Student: What chemical problem does this site on 3-methyl-2-oxobutanoate hydroxymethyltransferase from Actinomycetes pose for a 70-residue minibinder?

The target is: MSHHDHDHDHASGPRSVPAGLSSCAEAATAKEAAYRIDYPLSAARNTRVVALDDEAERIVRSAALLDWGQARFFSITDPGEVLAEVGASDVPLDKVMTDTNTVVMVATSGENATAVAAIGDLARERGIMTAGLVVAPGALTSDALFHLRPHARILLVPAEEDDLIELLRATRA

The starting binder is: DEEEEEIIKILYKLLTDAPPDDEEIEEIVTDFANKNPSLLFKIIEFLLQMGEKIGNNIIIYKKKRKKKKK

This is the structural model for those sequences.
């Protein structure tokens, strides 16, 4: 804990967790010096962002206008084989998934289930971490959730359009 | 910050001390994320880094904020 009024100034922080858990967390933090939780060092991710439908493509193209470290941005043009890269030539899926450690899939509808499965299968095979955003308003009434569920390690439902940018910033894409 | 790290450590302990089943994991993570909305994406980054330690795929059901009740 910092020396400053962490209890209440910055956020309600641990207070959203039962008070007993907050106390345990503080005690556990002191004890954890010998038993360290391995909270990974923040490392830049080699991220591939894939829009799974036309509206998702609009969102992904918007995010691509900002400056990123290693992030590259794609949309589906030929499910399972080739992806269109924003601002570049088409790239075979196998190549998109080369030297990649994170894939973020963005959906607004249930389109391109085959491509989702192909991406998910390659990610599982190669140890690539996946995240998914199912963007409102159709998030809970579409097949997107159903198609992404088995292939997104973490799936945010419903997501807002700006959530992609926030996710990429938090993951240091 | 340090406060954010403390909050994330609480989540870690909730998920690891008595490993929940898959449904419990989603409930715990969803509740935690919704109680700490400013940390949503740091929570997601943490979960991505945890990888298989947390078990299966996790859906975070984000709470709606359109009504602005407060």
């Amino acid at each position: 804990m910092s020396h400053h009024d962490h209890d209440h100034d910055h956020a309600s922080g641990p207070r959203s967790v039962p008070a007993g858990l907050s106390s345990c967390a503080e005690a556990a933090t002191a004890k954890e010096a010998a038993y360290r939780i391995d909270y990974p060092l923040s490392a830049a991710r080699n991220t591939r962002v894939v829009a799974l439908d036309d509206e998702a493509e609009r969102i992904v193209r918007s995010a691509a206008l900002l400056d990123w470290g290693q992030a590259r941005f794609f949309s589906i043009t030929d499910p399972g084989e080739v992806l269109a890269e924003v601002g570049a030539s088409d790239v075979p899926l196998d190549k998109v998934m080369t030297d990649t450690n994170t894939v973020v899939m963005v959906a607004t509808s249930g389109e391109n289930a085959t491509a989702v499965a192909a991406i998910g299968d390659l990610a599982r095979e190669r140890g690539i971490m996946t995240a998914g955003l199912v963007v409102a308003p159709g998030a809970l009434t579409s097949d997107a959730l159903f198609h992404l569920r088995p292939h997104a390690r973490i799936l945010l439902v419903p997501a807002e359009e700006d959530d992609l940018i926030e996710l990429l910033r938090a993951t240091r894409a | 910050d340090e406060e954010e790290e403390e909050i994330i450590k609480i989540l870690y302990k909730l998920l690891t001390d008595a490993p929940p089943d898959d449904e419990e994991i989603e409930e715990i993570v969803t509740d935690f994320a919704n109680k700490n909305p400013s940390l949503l994406f740091k929570i997601i980054e943490f979960l991505l880094q945890m990888g298989e330690k947390i078990g299966n795929n996790i859906i975070i059901y984000k709470k709606k904020r359109k009504k602005k009740k407060k």

Tutor: The site combines a strand edge, whose backbone offers hydrogen bonds, with a hydrophobic patch bordered by charged residues. A binder has to cover the greasy surface while accommodating its polar surroundings. The starting design, our first reference, pairs a strand with that edge and lays its third helix over the patch. All structures and mutation effects here are computed predictions, not measurements.

Student: Is binding preserved, improved or reduced with glycine in place of the binder's Asn56, isoleucine in place of Asn57 and threonine in place of Ile59?

Tutor: Preserved, by prediction, and the reference stays. In the binder's loop, Gly56 keeps the backbone hydrogen bond to target Arg153, while Ile57 only rests against target Arg149 and Pro150, whose backbones asparagine hydrogen-bonds. On the strand, Thr59 loses contact with target Val157 but hydrogen-bonds to Arg149. Gains and losses may cancel.

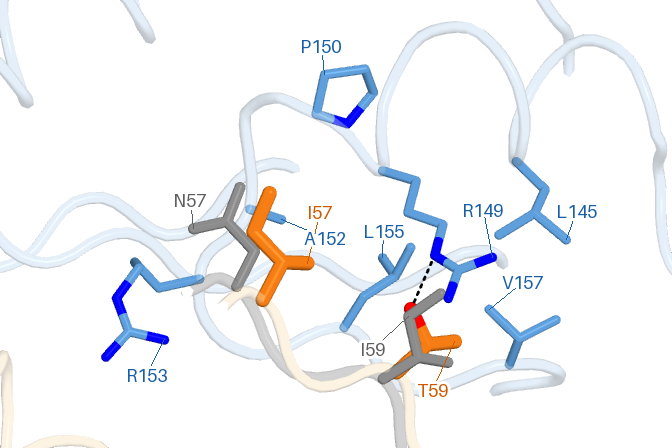
Isoleucine in place of Asn57 and threonine in place of Ile59 near target Arg149, Pro150 and Leu155, with old side chains gray, new ones orange and target residues blue. The close-ups each come from a single predicted structure, whose polar contacts are dashed; the text follows the consensus of the predictions, so the two can differ.

Student: Would you expect asparagine in place of Glu3, tryptophan in place of Gly55 and phenylalanine in place of Asn57 to loosen the binder's hold?

Tutor: Yes, the predicted hold loosens. Position 3 has no steady contact either way. Trp55 reaches from the loop to target Met129, Arg153 and Ile154, but Phe57 cannot make asparagine's hydrogen bonds. The binder shifts, and its Gly51 loses a backbone bond to target Arg153. The added bulk apparently fails to repay those losses.

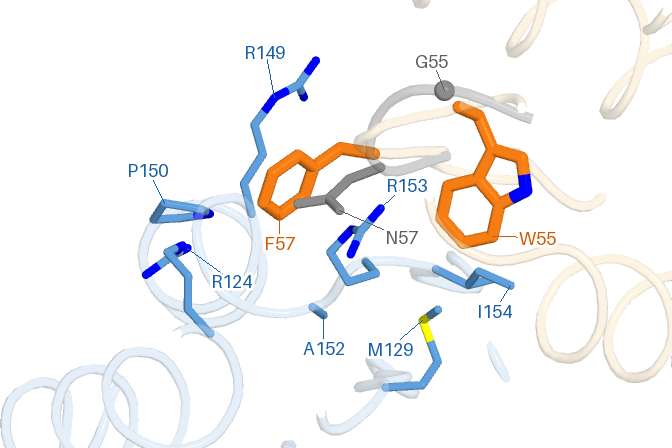
Phenylalanine in place of Asn57 and tryptophan in place of Gly55, near target Met129, Pro150 and Arg153.

Student: Tell me if tyrosine in place of Asn57, valine in place of Ile58 and histidine in place of Tyr61 compromise binding.

Tutor: Yes, modelled binding is compromised. Tyr57 hydrogen-bonds to target Arg124 and Pro150, but the bond to the Arg149 backbone goes. The shorter Val58 keeps the strand pairing without reaching target Ile154, and His61 lacks tyrosine's hydrogen bond to target Arg149. Any of these could contribute.

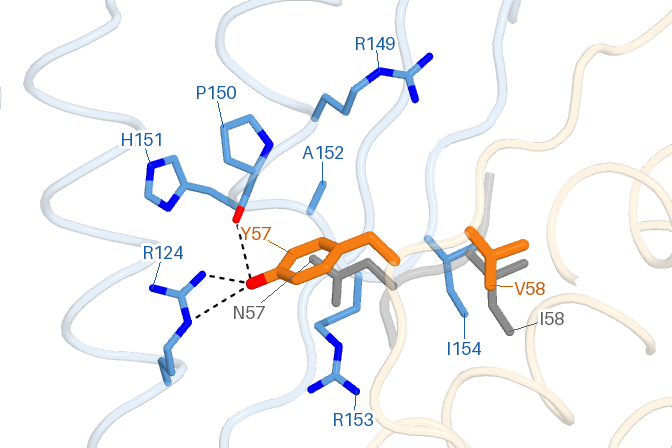
Tyrosine in place of Asn57 and valine in place of Ile58, near target Arg124, Pro150 and Ile154.

Student: Is the candidate with only glutamate in place of Asn57 predicted to improve on the reference?

Tutor: No, it is a predicted step backward. Glu57 merely leans on target Arg153, and binder Ile44 and Ile58 slip off target Ile154. Asparagine's amide can donate hydrogen bonds to the backbone carbonyls of target Arg149 and Pro150. A carboxylate cannot, which probably explains the decline.

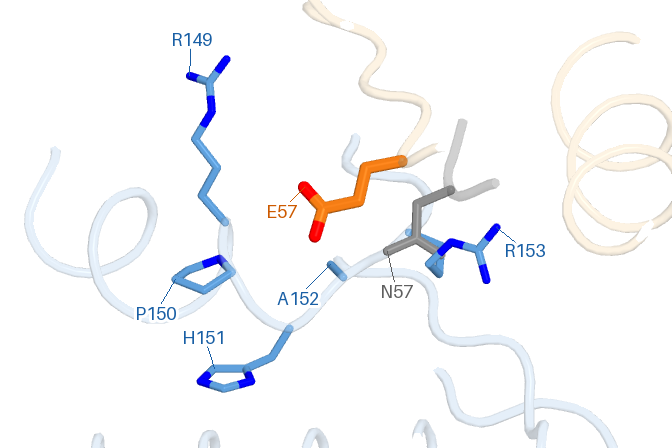
Glutamate in place of Asn57, beside target Arg149, Pro150 and Arg153.

Student: Briefly: tryptophan in place of Glu3, methionine in place of Leu48, glutamate in place of Lys62, and binding?

Tutor: They impair it, in the prediction. Trp3 finds no steady partner, while Met48, on the third helix, adds contacts with target Arg45 and Thr171. Just past the strand, Glu62 loses lysine's salt bridge to target Asp163 and backbone bond to Val157. Reversing the charge near an aspartate is a plausible cause, though it is not isolated.

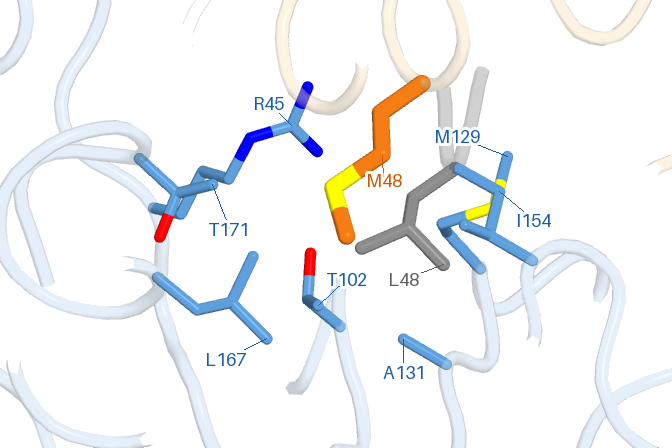
Methionine in place of Leu48, among target Arg45, Met129, Ile154 and Thr171.

Student: Is binding preserved, improved or reduced with asparagine in place of Phe41?

Tutor: Greatly reduced, by prediction. From the third helix, Phe41 lies against target Leu156, Asp163, Glu166 and Leu167. Asparagine gains a hydrogen bond to that glutamate but leaves Leu156 and Asp163, and the binder shifts. A small polar group seems a poor cover for this partly greasy surface.

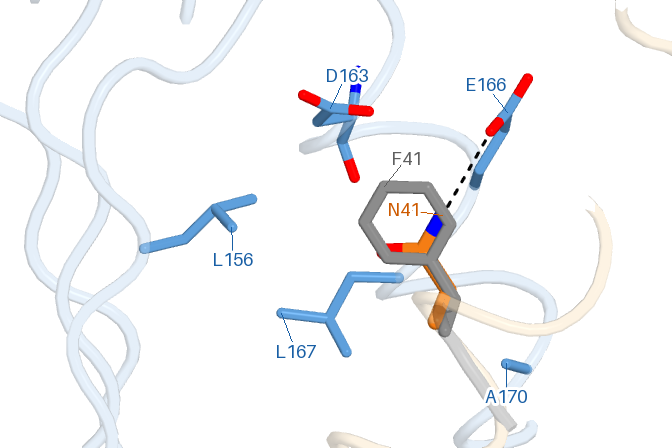
Asparagine in place of Phe41, near target Leu156, Glu166 and Leu167.

Student: Would methionine in place of Ile8, tryptophan in place of Phe41 and aspartate in place of Lys42 loosen the hold?

Tutor: Yes, the computed hold loosens sharply. Trp41 keeps phenylalanine's partners, and positions 8 and 42 lose only glancing contacts. However, binder Ile44 leaves target Leu167, and binder Asn56 loses its bond to target Arg153. The larger ring may displace the helix, or the new charge may be unfavorable; this candidate cannot separate the causes.

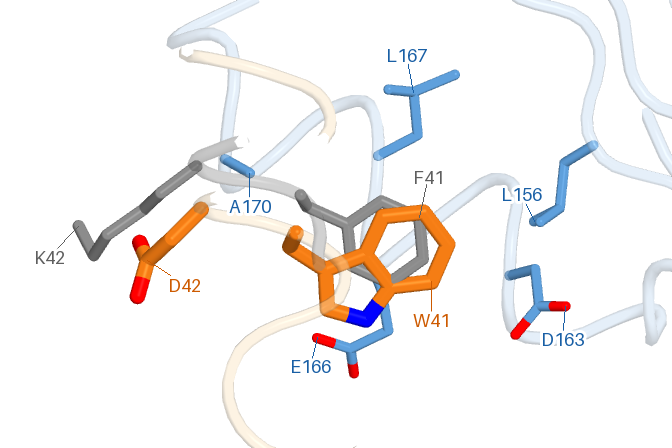
Tryptophan in place of Phe41 and aspartate in place of Lys42, near target Glu166, Leu167 and Ala170.

Student: Tell me if arginine in place of Glu2, proline in place of Glu45 and serine in place of Asn56 compromise binding.

Tutor: Yes, predicted binding is severely compromised. Position 2 stays out of steady contact, Pro45 forfeits the salt bridge to target Arg45, and Ser56 only grazes target Arg153. Proline also lacks the backbone hydrogen that a helix uses, so distortion may explain why binder Leu40 leaves target Leu156 and binder Ile44 leaves target Ile154.

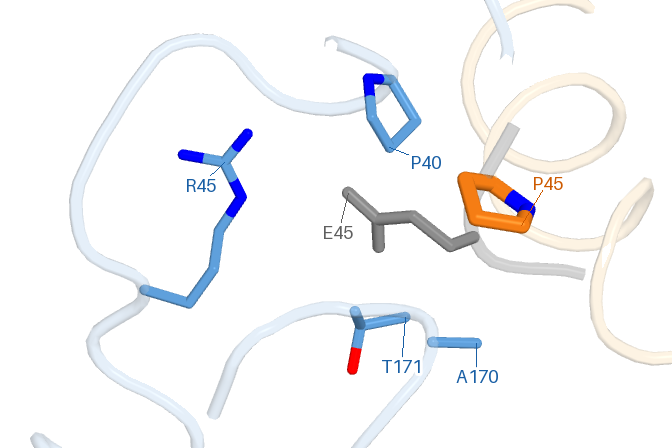
Proline in place of Glu45, near target Arg45, Ala170 and Thr171.

Student: Is the candidate with tryptophan in place of Gly51, aspartate in place of Tyr61 and glycine in place of Lys62 an improvement?

Tutor: No, it is a large predicted step backward. Its placement is too uncertain for any new contacts to be read. In the reference, these positions bond to target Arg153, Arg149, Val157 and Asp163, so the mutations may undermine anchors on both sides of the strand pairing.

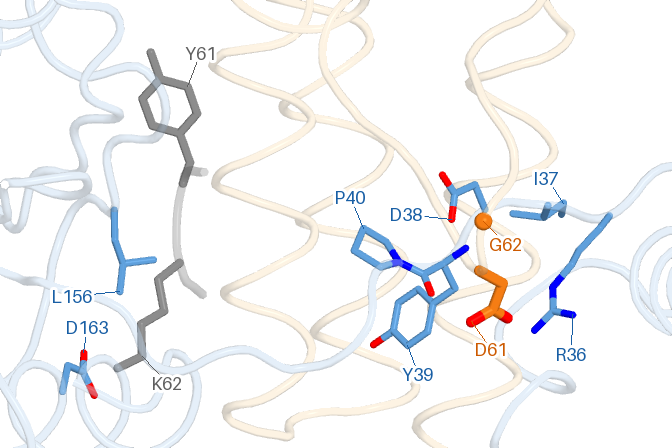
Glycine in place of Lys62 and aspartate in place of Tyr61, laid onto the reference's pose, with target Asp38, Leu156 and Asp163 among the residues drawn.

Student: Is binding preserved, improved or reduced with serine in place of Leu40?

Tutor: Predicted binding is much reduced. Leu40, on the third helix, sits against target Leu156, whereas serine makes no lasting contact and the binder moves. Leucine probably helps shield the patch from water and seat the helix.

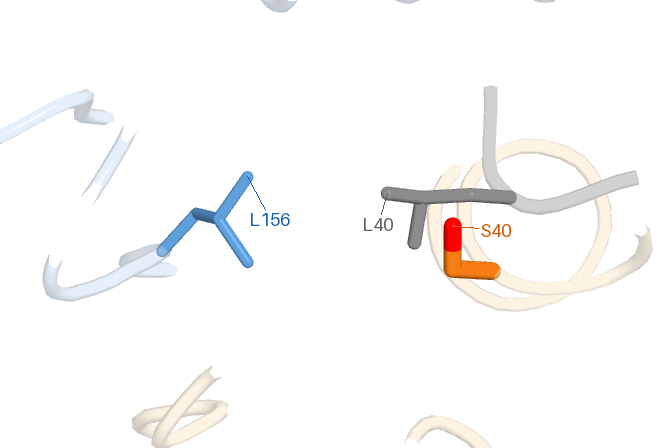
Serine in place of Leu40, beside target Leu156.

Student: Would you expect aspartate in place of Glu45, leucine in place of Glu52 and lysine in place of Tyr61 to loosen the hold?

Tutor: Yes, it is expected to loosen. Asp45 retains the salt bridge to target Arg45, and loop position 52 remains marginal. Lys61 loses the hydrogen bond to target Arg149, for which another positive charge is a poor partner. That makes it a suspect, though it does not act alone here.

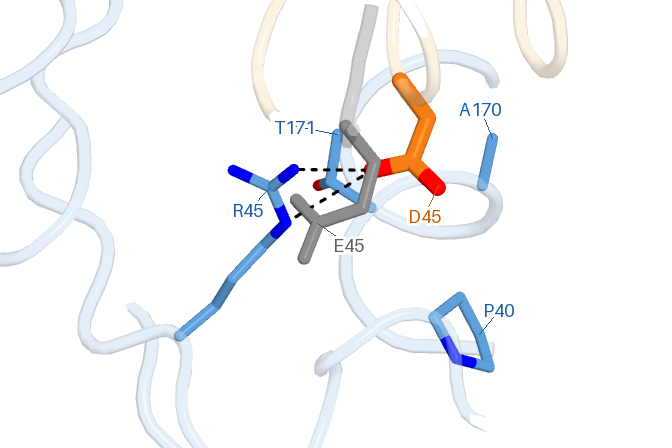
Aspartate in place of Glu45, near target Arg45, Ala170 and Thr171.

Student: Tell me if tyrosine in place of Lys13 compromises binding.

Tutor: It doesn't; it strengthens predicted binding, and this candidate becomes the reference. Lys13, on the first helix, has no steady partner, but tyrosine lies against target Lys31. The binder shifts so that its Glu5 meets target Tyr35 and forms a salt bridge with Arg36, while its Lys9 pairs with target Glu32. A neutral ring probably suits the target's lysine better than a like charge does. The gain comes despite lost contacts with target Ile37 and Met129.

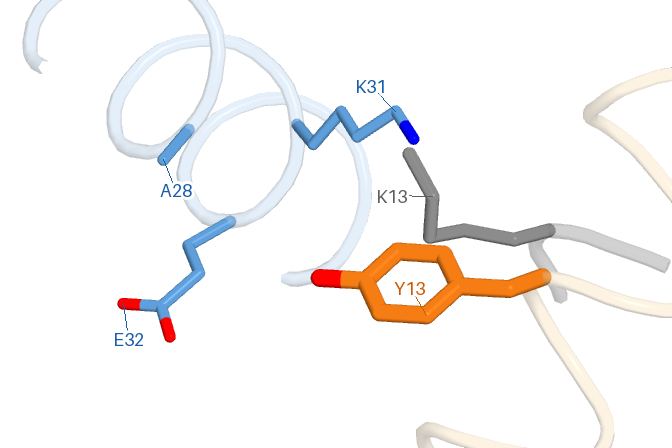
Tyrosine in place of Lys13, near target Ala28, Lys31 and Glu32.

Student: Does the candidate with asparagine in place of Pro19, glycine in place of Asn56 and threonine in place of Ile59 improve on that reference?

Tutor: Yes, it is a predicted improvement, and all three mutations join Tyr13 in the new reference. Position 19 has no steady contact, Gly56 keeps its backbone bond, and Thr59 again hydrogen-bonds to target Arg149 while touching Leu155. Binder Lys53 and Ile54 gain hydrogen bonds to target Asp38 and Arg153, respectively. The first candidate shares Gly56 and Thr59 without benefit, so keeping Asn57 may matter, but positions 13 and 19 differ too.

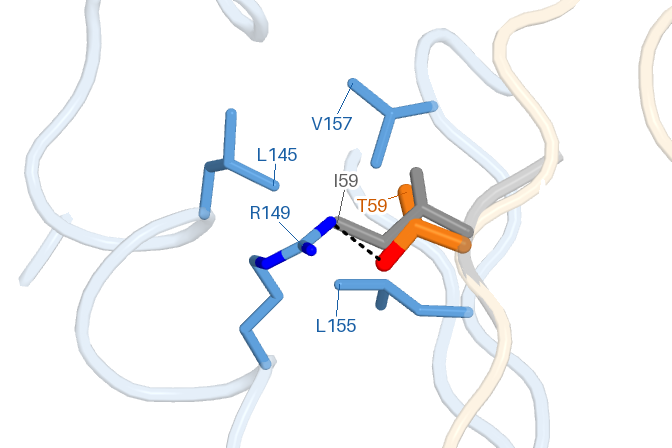
Threonine in place of Ile59, near target Arg149, Leu155 and Val157.

Student: Briefly: methionine in place of Phe41 and binding?

Tutor: Essentially no predicted effect, so Phe41 stays. Methionine gives up target Leu156 but still covers Asp163, Glu166 and Leu167. Set beside asparagine's result, this suggests that hydrophobic bulk matters more here than an aromatic ring.

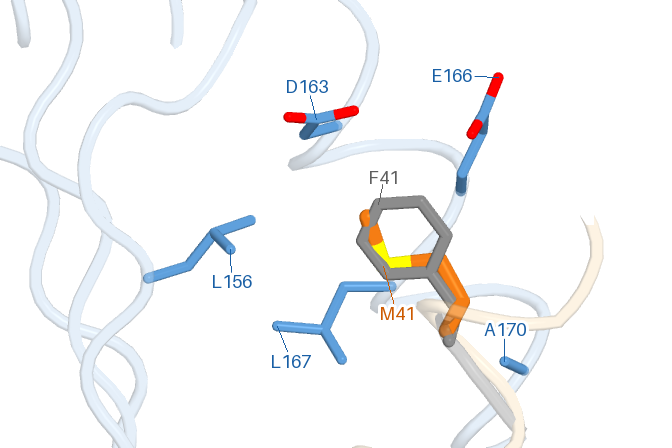
Methionine in place of Phe41, near target Leu156, Asp163, Glu166 and Leu167.

Student: Is binding preserved, improved or reduced with glutamate in place of Ile8?

Tutor: Sharply reduced, as modelled. Ile8 only brushes target Tyr35 and Tyr39, and glutamate only brushes Ile37, so direct contacts explain little. But the binder shifts: its Glu5 and Lys9 leave target Tyr35, and the salt bridge to target Glu32 breaks. A charge here may upset the seating of the first helix.

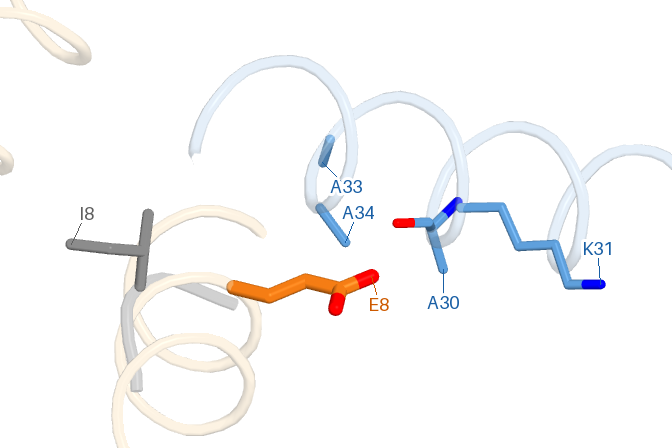
Glutamate in place of Ile8, with the old binder laid onto the new pose, near target Ala30, Lys31, Ala33 and Ala34.

Student: Would phenylalanine in place of Pro20 loosen the hold?

Tutor: Yes, the modelled hold loosens. Neither residue at this loop position steadily touches the target, yet binder Glu5 leaves target Tyr35, and binder Tyr12 stops resting on target Ala34 and Asp38. Proline's rigidity may help position the first helix.

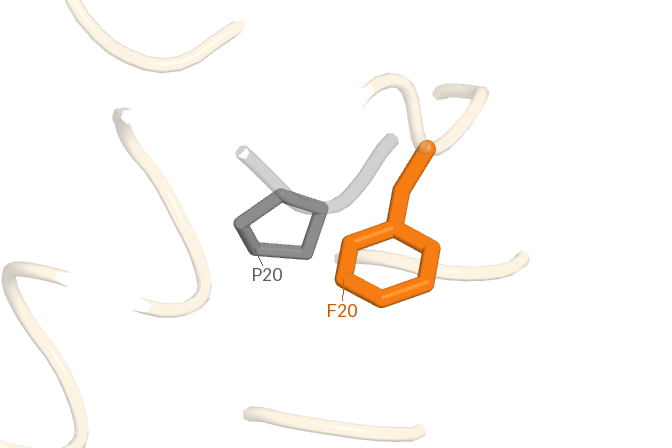
Phenylalanine in place of Pro20, with no target residue close enough to be drawn.

Student: Tell me if aspartate in place of Glu45, by itself, compromises binding.

Tutor: No, predicted binding is intact, and the reference keeps Glu45. The shorter acid still pairs with target Arg45 and adds a salt bridge to Arg172, while hydrogen bonds to target Ser42 and the Asp38 backbone disappear. Either acid seems to serve. That points to Leu52 or Lys61 in the earlier Asp45 candidate, although its reference differs.

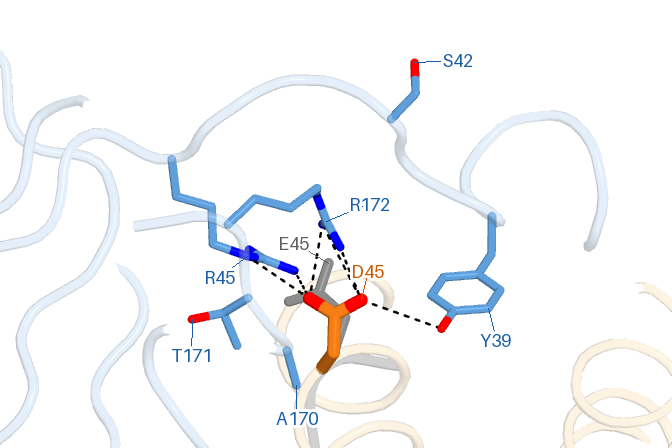
Aspartate in place of Glu45, near target Ser42, Arg45 and Arg172.

Student: Is the candidate with valine in place of Lys9, arginine in place of Phe41 and leucine in place of Ile58 an improvement?

Tutor: No, it is a large predicted step backward. Val9 cannot form the salt bridge to target Glu32. Arg41 pairs with target Glu166, but abandons Leu156 and Leu167 and approaches the like charge of Arg169. Leu58 keeps its backbone bonds yet loses target Ile154. Each mutation has a plausible cost, and their shares are unknown.

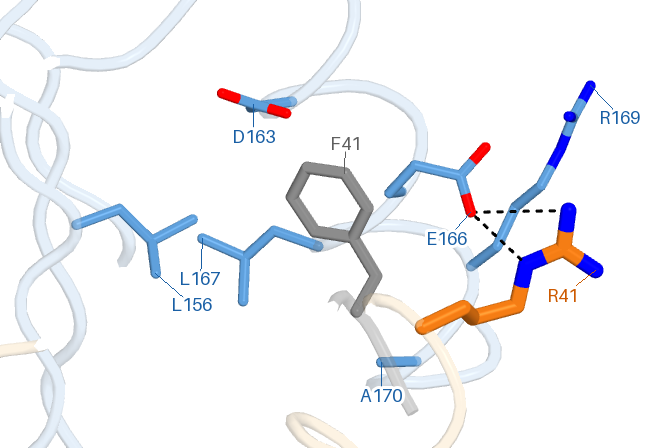
Arginine in place of Phe41, near target Leu156, Glu166, Leu167 and Arg169.

Student: Which design is best overall?

Tutor: The one with tyrosine in place of Lys13, asparagine in place of Pro19, glycine in place of Asn56 and threonine in place of Ile59. Its predicted binding is far better than the starting design's, and its interface is confidently modelled.

Its sequence is: DEEEEEIIKILYYLLTDANPDDEEIEEIVTDFANKNPSLLFKIIEFLLQMGEKIGGNITIYKKKRKKKKK

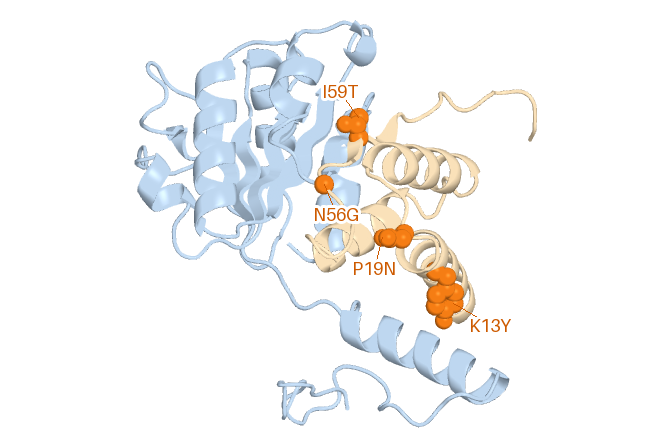
The final complex, with the target pale blue, the binder pale orange and side chains that differ from the start as orange spheres.

Student: What does this target want from a binder?

Tutor: The predictions favor backbone pairing from binder positions 58, 60 and 62 to target Arg153, Leu155 and Val157, with a hydrogen-bond donor like Asn57 just before it. Combined mutations more tentatively support the binder's Ile58 for packing, its Thr59 and Tyr61 hydroxyls for target Arg149, and its Lys62 for target Asp163.

On the binder's third helix, they favor hydrophobic side chains over the patch: leucine at 40 and phenylalanine or methionine at 41, alongside Ile44, Leu47 and Leu48, with either acid at 45 facing target Arg45. On its first helix, they favor tyrosine at 13 against target Lys31, with binder Glu5 and Lys9 meeting opposite charges.

They disfavor small polar residues at 40 and 41, glutamate at 57, and probably proline within the third helix. They also favor keeping the binder's Ile8 and Pro20, which seem to support the interface while hardly touching the target.